Side-chain chemistry of a minibinder against an RNA 2',3'-cyclic phosphodiesterase

How can a small helical protein grip a surface where oily side chains lie among charged ones and the backbone offers polar groups of its own? Covering the oily parts is favorable, but stripping water from a polar group costs energy unless a partner replaces it. This is the problem posed by our site, a stretch of strands and loops on the RNA 2',3'-cyclic phosphodiesterase of an unclassified Desulfosporosinus. All structures and binding outcomes here come from a predictive model, not from measurement.

The target sequence: MRIFVSIGWSQETIAFLQTWQVKLQQEYGIKGYWQKPNNLHLTLKFLGEVGELKIKDIHKALKEVGSQFCPFEIIFQDLGVFPTIKAPRILWMGVQSTVLISLQIAIESALRNIGITPEFRSYQPHITLASGGIDGINENILKKDRTILRTETVATFELMQSVNERGGHIYRSIRSYPLKKGDATI

The starting binder, 70 residues in three helices: NDDLELLTDAQFKLGMSILVKMAMMLEMRRAAGLSKKEYEFQADIILELFDMVYKMSNPAQKERYDYIMQ

Predicted complex (target, then binder):
């Protein structure tokens, strides 16, 4: 089973992201394979192919992480490309939050404790708007001007399955983990 | 078969980590005024190294590579 850990979005946030996808296509003339609404997400950890017994351990570890955090705010800010403007593979919207970084670190630590090697790369939170076939990038859309495009509260994170089907990837939620630190009944 | 020596998982992870960081730092320097000639020279090197890592990757590493690059 191919799995990853992510934050999924409300319908309002999906609509906001789609407005930007349309704006980038129609107003800026940018081409690419635009991410489908149901596939818009923020990845916390990519796991790849994982066996059934390991998935059980992953569930336990992620549930524990969810008990350590309260709901927190994130800021949608900036657009970027990767790896380079010369040959872009990803067009993304940036996300800013110190608590999100702490959550990702906690996920890496919890998964390391069950034998999953941590990512060596620095975590760079982002939302892929388009992948592959990217053309027409204008440097003006990549300037960093500190404009806050949206604020949203994160209250859960997800364990996701990635399934390859005709026409691209389908993402299905396997389990949701509420952020409920201190949510004990007295 | 000695036609192609594949990366160990440690080599793949380190190589991708370095290349991703180099690409991100190059884009920051471009935004800060790095000359077009210097940018294009470094971008060409980084892109060639990404291609080399892909060619030396086993199937599982190629899956992770595609995830990073998509």

Each mutant carries two substitutions in the binder and is compared with the parent sequence, meaning the best design so far.

1. We change arginine 30 to lysine and tyrosine 67 to methionine. Arg30 lies against target Ile85 and forms a salt bridge with Glu139, while Tyr67 rests on target Thr43 and Phe46. The change is predicted to decrease affinity sharply, and the parent sequence stays. The model cannot place this mutant reliably, so we have no new contacts to read. Losing an aromatic ring beside target Phe46 may be costly, but either substitution could be responsible.

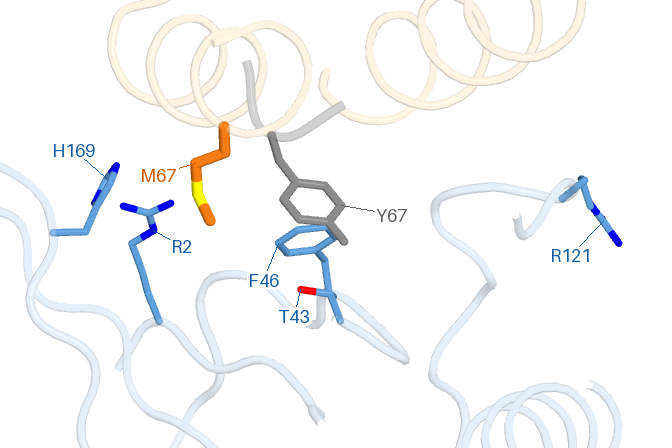
Tyrosine 67 to methionine near target Thr43 and Phe46; in all close-ups the old side chain is gray, the new one orange and the target's residues blue. Only one of the repeated predictions is pictured each time, with dashes for its possible hydrogen bonds; some don't hold up in repeat predictions, and the text doesn't count them.

2. Next come serine 17 to asparagine and alanine 23 to leucine. Ser17 touches target Phe120, and Ala23 sits against target Pro83. Predicted engagement falls far below that of the parent sequence, which we keep. Again no trustworthy binding geometry emerges. An alanine in direct contact often marks a tight space, so leucine may be too large.

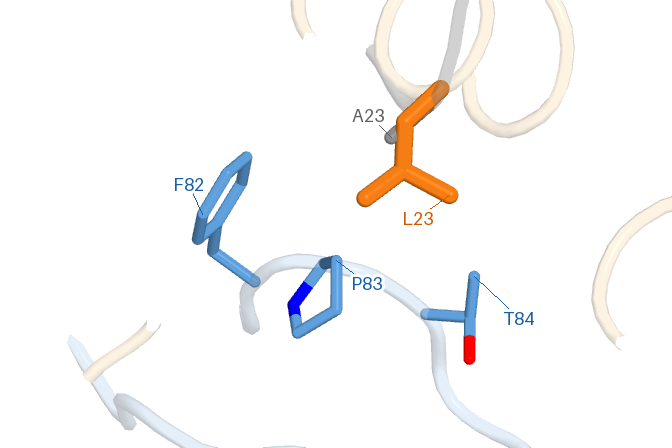
Alanine 23 to leucine, overlaid on the parent's pose, with target Phe82, Pro83 and Thr84.

3. This mutant changes glutamate 40 to aspartate and glutamate 63 to aspartate. Glu40 grazes target Lys86, and Glu63 lies along target Arg2 in a salt bridge. The modelled complex forms more readily, and the mutant becomes the parent sequence. Asp40 still only brushes Lys86, while Asp63 keeps the salt bridge and adds contact with target Phe46. A shorter acid may hold the same charge pair with less flexibility to lose, although the two substitutions share the credit.

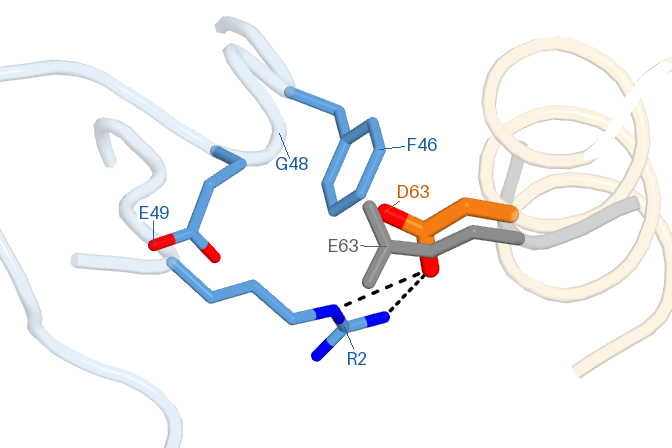
Glutamate 63 to aspartate, with target Arg2, Phe46, Gly48 and Glu49.

4. We change alanine 23 to methionine and glutamate 27 to glutamine. Ala23 contacts target Pro83, and Glu27 hydrogen-bonds to the backbone of target Ile85. Computed affinity drops steeply, so neither is kept. The mutant has no dependable pose. Glutamine can still make hydrogen bonds, so crowding at position 23 is the likelier explanation.

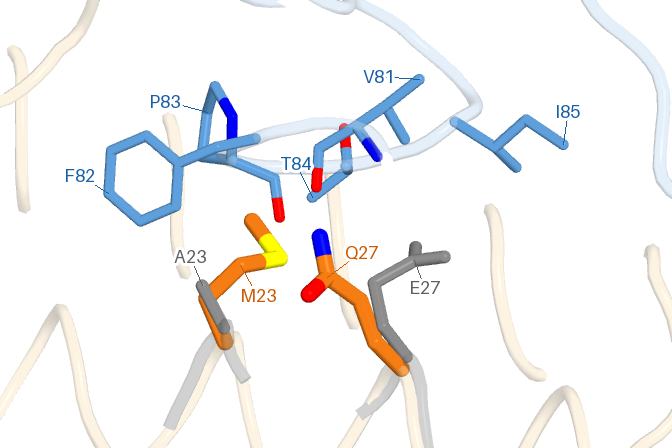
Alanine 23 to methionine and glutamate 27 to glutamine, overlaid on the parent's pose, beside target Val81 through Ile85.

5. The substitutions are leucine 14 to isoleucine and alanine 23 to glutamate. Leu14 makes only glancing contact with target Phe120, and Ala23 again faces target Pro83. Engagement is predicted to be greatly reduced, and the parent sequence stands. Placement is once more uncertain. Three larger residues at position 23, each with a different companion substitution, now share this result, which suggests little room against the proline.

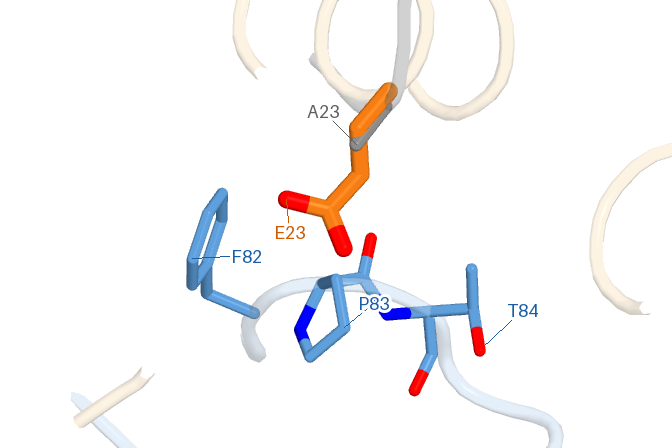
Alanine 23 to glutamate, overlaid on the parent's pose, with target Phe82, Pro83 and Thr84.

6. We change aspartate 44 to tryptophan and methionine 69 to valine. Asp44 pairs with the charge of target Lys86, and Met69 covers target Phe82 and Pro83. The complex is expected to form much less readily, and we discard the mutant. Trp44 finds no lasting partner, and Val69 reaches only Phe82. Binder Asp40 takes over the salt bridge to Lys86, while Ser17 loses target Phe120. The replacement bridge apparently cannot offset the lost contacts.

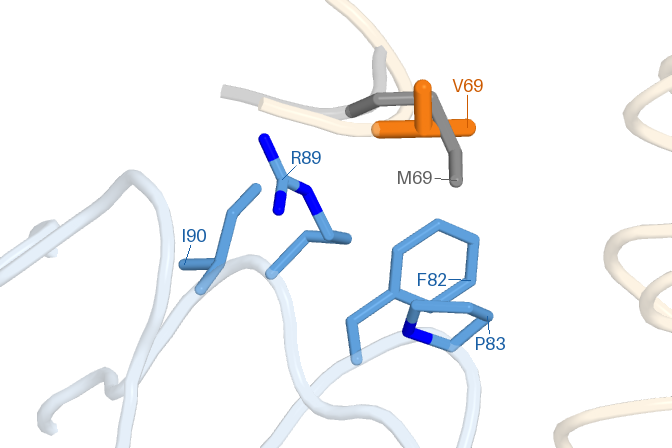
Methionine 69 to valine, with target Phe82, Pro83, Arg89 and Ile90.

7. Here we pair arginine 30 to lysine with leucine 47 to glycine. Arg30 contacts target Ile85 and bridges to Glu139, and Leu47 rests on target Ala87. Predicted affinity decreases, so the parent sequence remains. Lys30 keeps the salt bridge but loses the packing, and Gly47 has no stable contact. New hydrogen bonds from binder Tyr39 and Tyr65 do not compensate, perhaps because glycine also destabilizes helices. Since Lys30 allows a defined pose here, suspicion in mutant 1 shifts toward position 67.

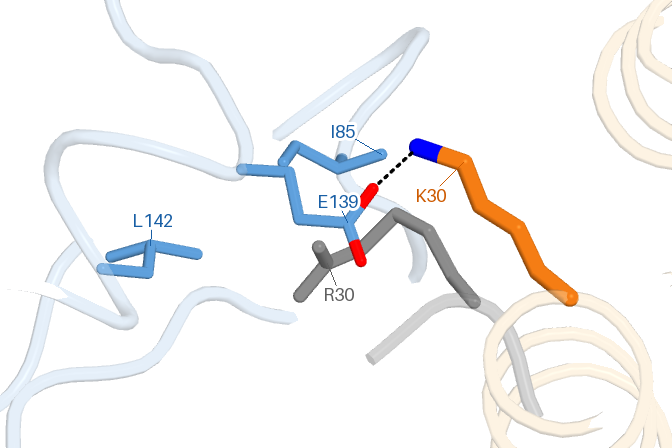
Arginine 30 to lysine, with target Ile85, Glu139 and Leu142.

8. We change leucine 47 to tryptophan and arginine 64 to valine. Leu47 touches target Ala87, while Arg64 lies on target Phe46 and hydrogen-bonds to its backbone. Modelled engagement is far poorer, and neither substitution survives. Trp47 spreads over target Pro83, Ala87 and Arg89 and bonds to the Ala87 backbone. Val64 still touches Phe46 but cannot make the hydrogen bond, and binder Ser17 and Met24 lose their contacts. The bulky ring may shift the binder, or valine may offer too little; extra contact at one position does not guarantee a better interface.

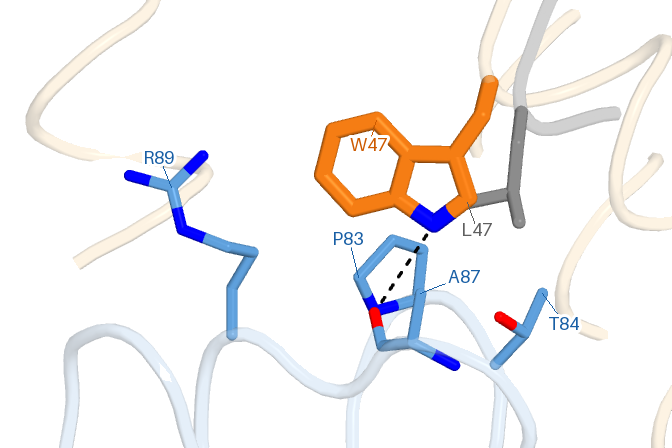
Leucine 47 to tryptophan, with target Pro83, Thr84, Ala87 and Arg89.

9. Now take methionine 24 to asparagine and aspartate 63 to tryptophan. Met24 lies against target Gln124, and Asp63 bridges to target Arg2 and touches Phe46. The complex is predicted to form less readily, so we keep the parent sequence. Asn24 only skims target Phe82 and Gln124. Trp63 covers target Arg2, Phe46 and Gly48 without a salt bridge, suggesting that bulk is a poor trade for charge here, though the loss at position 24 may contribute.

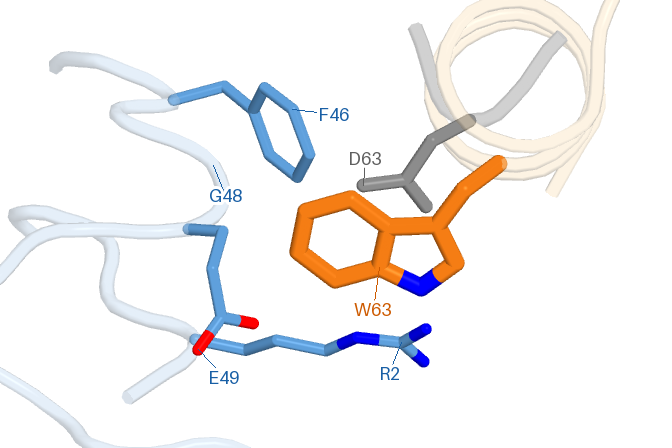
Aspartate 63 to tryptophan, with target Arg2, Phe46, Gly48 and Glu49.

10. We change glutamate 27 to aspartate and tyrosine 67 to isoleucine. Glu27 bonds to the target Ile85 backbone, and Tyr67 contacts target Thr43 and Phe46. Expected affinity falls greatly, and the mutant is set aside. Asp27 no longer holds the target. Ile67 touches target Arg2 and Phe46 but leaves Thr43, and binder Ile68 slides from target Phe82 and Arg121 to Phe120. Both replacements of Tyr67 accompany large losses, so its ring may help seat the third helix.

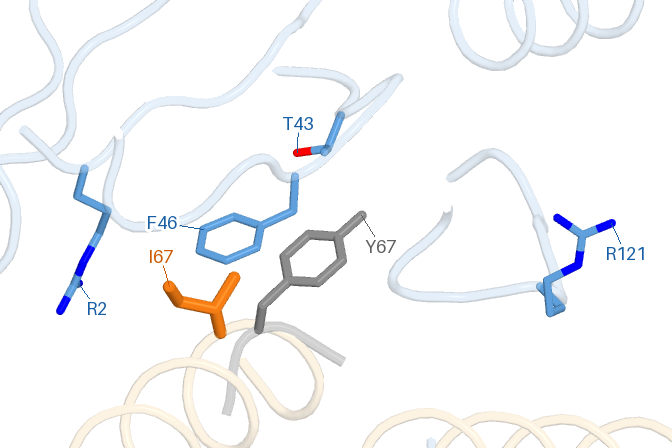
Tyrosine 67 to isoleucine, with target Arg2, Thr43, Phe46 and Arg121.

11. This mutant combines serine 17 to isoleucine with arginine 30 to leucine. Ser17 contacts target Phe120, while Arg30 touches target Ile85 and pairs with Glu139. Computed engagement is reduced, leaving the parent sequence in place. Ile17 keeps the Phe120 contact. Leu30 loses Ile85 and puts an oily group against Glu139 where an opposite charge was, a plausible cost. Binder Val20 and Ala43 also lose some packing.

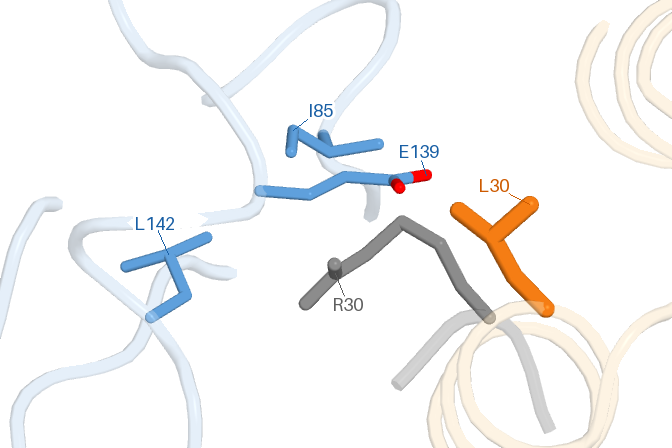
Arginine 30 to leucine, with target Ile85, Glu139 and Leu142.

12. We change methionine 56 to arginine and arginine 64 to tyrosine. Met56 has no consistent target contact, and Arg64 engages both the surface and backbone of target Phe46. The predicted complex forms more readily, and both substitutions enter the parent sequence. Arg56 remains off the interface. Tyr64 gives up the backbone bond but lies against target Phe46, Glu119, Phe120 and Arg121, hydrogen-bonding to Glu119 and Arg121. A ring with a polar tip suits such mixed surroundings and probably explains the gain, although it is not tested alone.

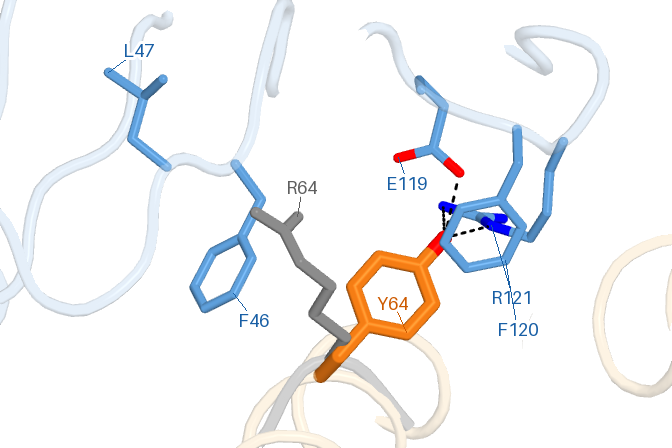
Arginine 64 to tyrosine, with target Phe46, Glu119, Phe120 and Arg121.

13. Consider tyrosine 39 to lysine and alanine 43 to proline. Tyr39 lies on target Ile85 and bonds to its backbone, and Ala43 fits against target Thr84 and Lys86. Affinity is predicted to drop sharply, so we carry neither forward. The model finds no convincing arrangement. Proline may distort the second helix, and lysine brings a positive charge near target Lys86.

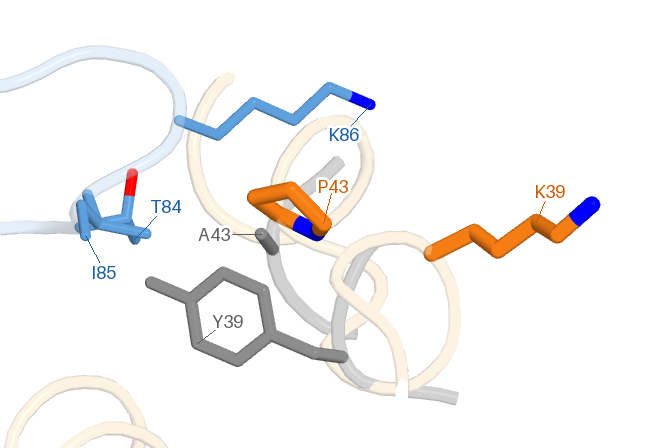
Tyrosine 39 to lysine and alanine 43 to proline, overlaid on the parent's pose, with target Thr84, Ile85 and Lys86.

14. We change serine 17 to glutamine and glutamate 27 to isoleucine. Ser17 now only grazes target Phe120 and Arg121, and Glu27 bonds to the target Ile85 backbone. Modelled engagement is comparable to that of the parent sequence, which we retain. Gln17 gains a hydrogen bond to the Phe120 backbone, while Ile27 loses its bond and lightly touches target Val81, Pro83 and Ile85. The effects may cancel. Glu27 thus seems replaceable, which strengthens the case against the other substitutions in mutants 4 and 10.

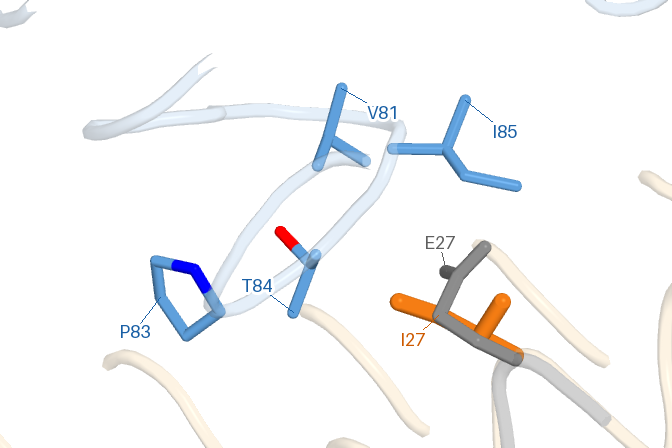
Glutamate 27 to isoleucine, with target Val81, Pro83, Thr84 and Ile85.

15. The substitutions are glutamine 11 to glutamate and leucine 47 to aspartate. Gln11 makes no persistent contact, and Leu47 rests on target Thr84 and Ala87. The complex is computed to form more readily, giving a new parent sequence. Glu11 stays clear of the target. Asp47 keeps Ala87 and gains a salt bridge and a backbone hydrogen bond with target Arg89, which also pairs with binder Asp51. Binder Tyr39 adds a bond to the target Lys86 backbone, while some packing elsewhere is lost. Charge matching, which neither glycine nor tryptophan offers at position 47, is the likely benefit.

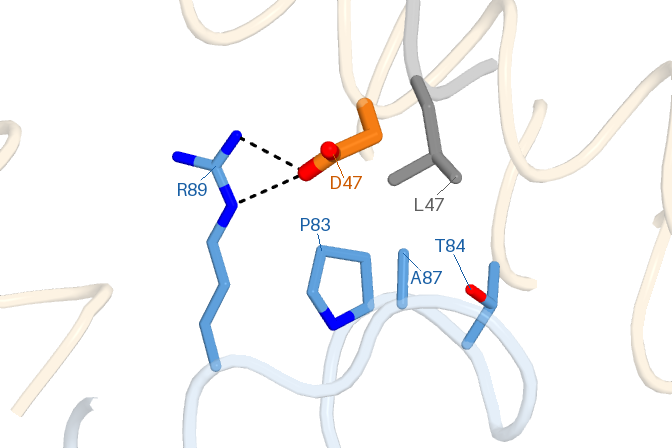
Leucine 47 to aspartate, with target Pro83, Thr84, Ala87 and Arg89.

16. We change valine 20 to phenylalanine and alanine 43 to lysine. Val20 contacts target Phe82 and Arg121, and Ala43 contacts target Thr84 and Lys86. Predicted affinity decreases steeply, and the parent sequence stands. No reliable pose remains. Both substitutions enlarge closely packed residues, and Lys43 may also repel target Lys86.

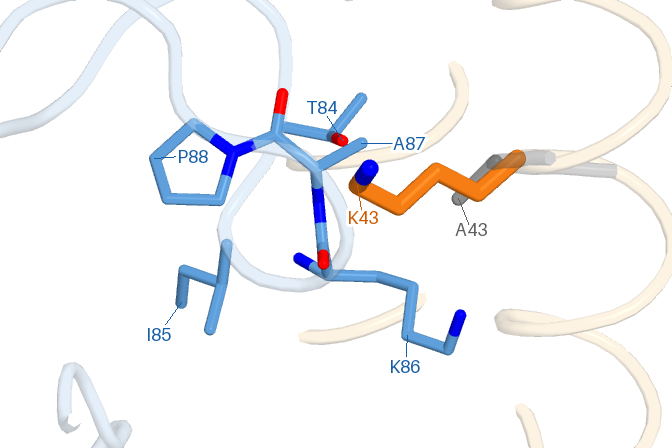
Alanine 43 to lysine, overlaid on the parent's pose, beside target Thr84 through Pro88.

The best design is mutant 15, which carries Glu11, Asp40, Asp47, Arg56, Asp63 and Tyr64. It is predicted to bind far better than the starting binder, and its interface is modelled with confidence.

Its sequence: NDDLELLTDAEFKLGMSILVKMAMMLEMRRAAGLSKKEYDFQADIIDELFDMVYKRSNPAQKDYYDYIMQ

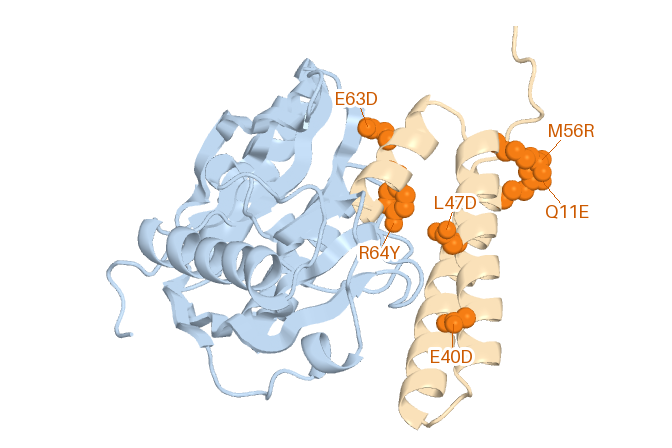
The final complex, with the target pale blue, the binder pale orange and the side chains that differ from the start as orange spheres.

What does this target want? Because substitutions come in pairs, single-position lessons are inferences. The predictions favor complementary charges: aspartates at binder positions 44 for target Lys86, 47 and 51 for Arg89, and 63 for Arg2, with arginine at 30 for Glu139. They favor tyrosines at binder positions 64 and 67 around target Phe46, and at 39, where the hydroxyl can meet the backbone of target Ile85 and Lys86. Binder Val20, Ile68 and Met69 supply oily cover for target Phe82, while positions 17 and 27 show some tolerance.

The predictions also favor keeping alanine at binder positions 23 and 43, close against the target loop from Pro83 to Lys86. They argue against enlarging these residues or Val20, putting glycine or proline in the second helix, removing the ring at 67, and trading a salt bridge for hydrophobic bulk.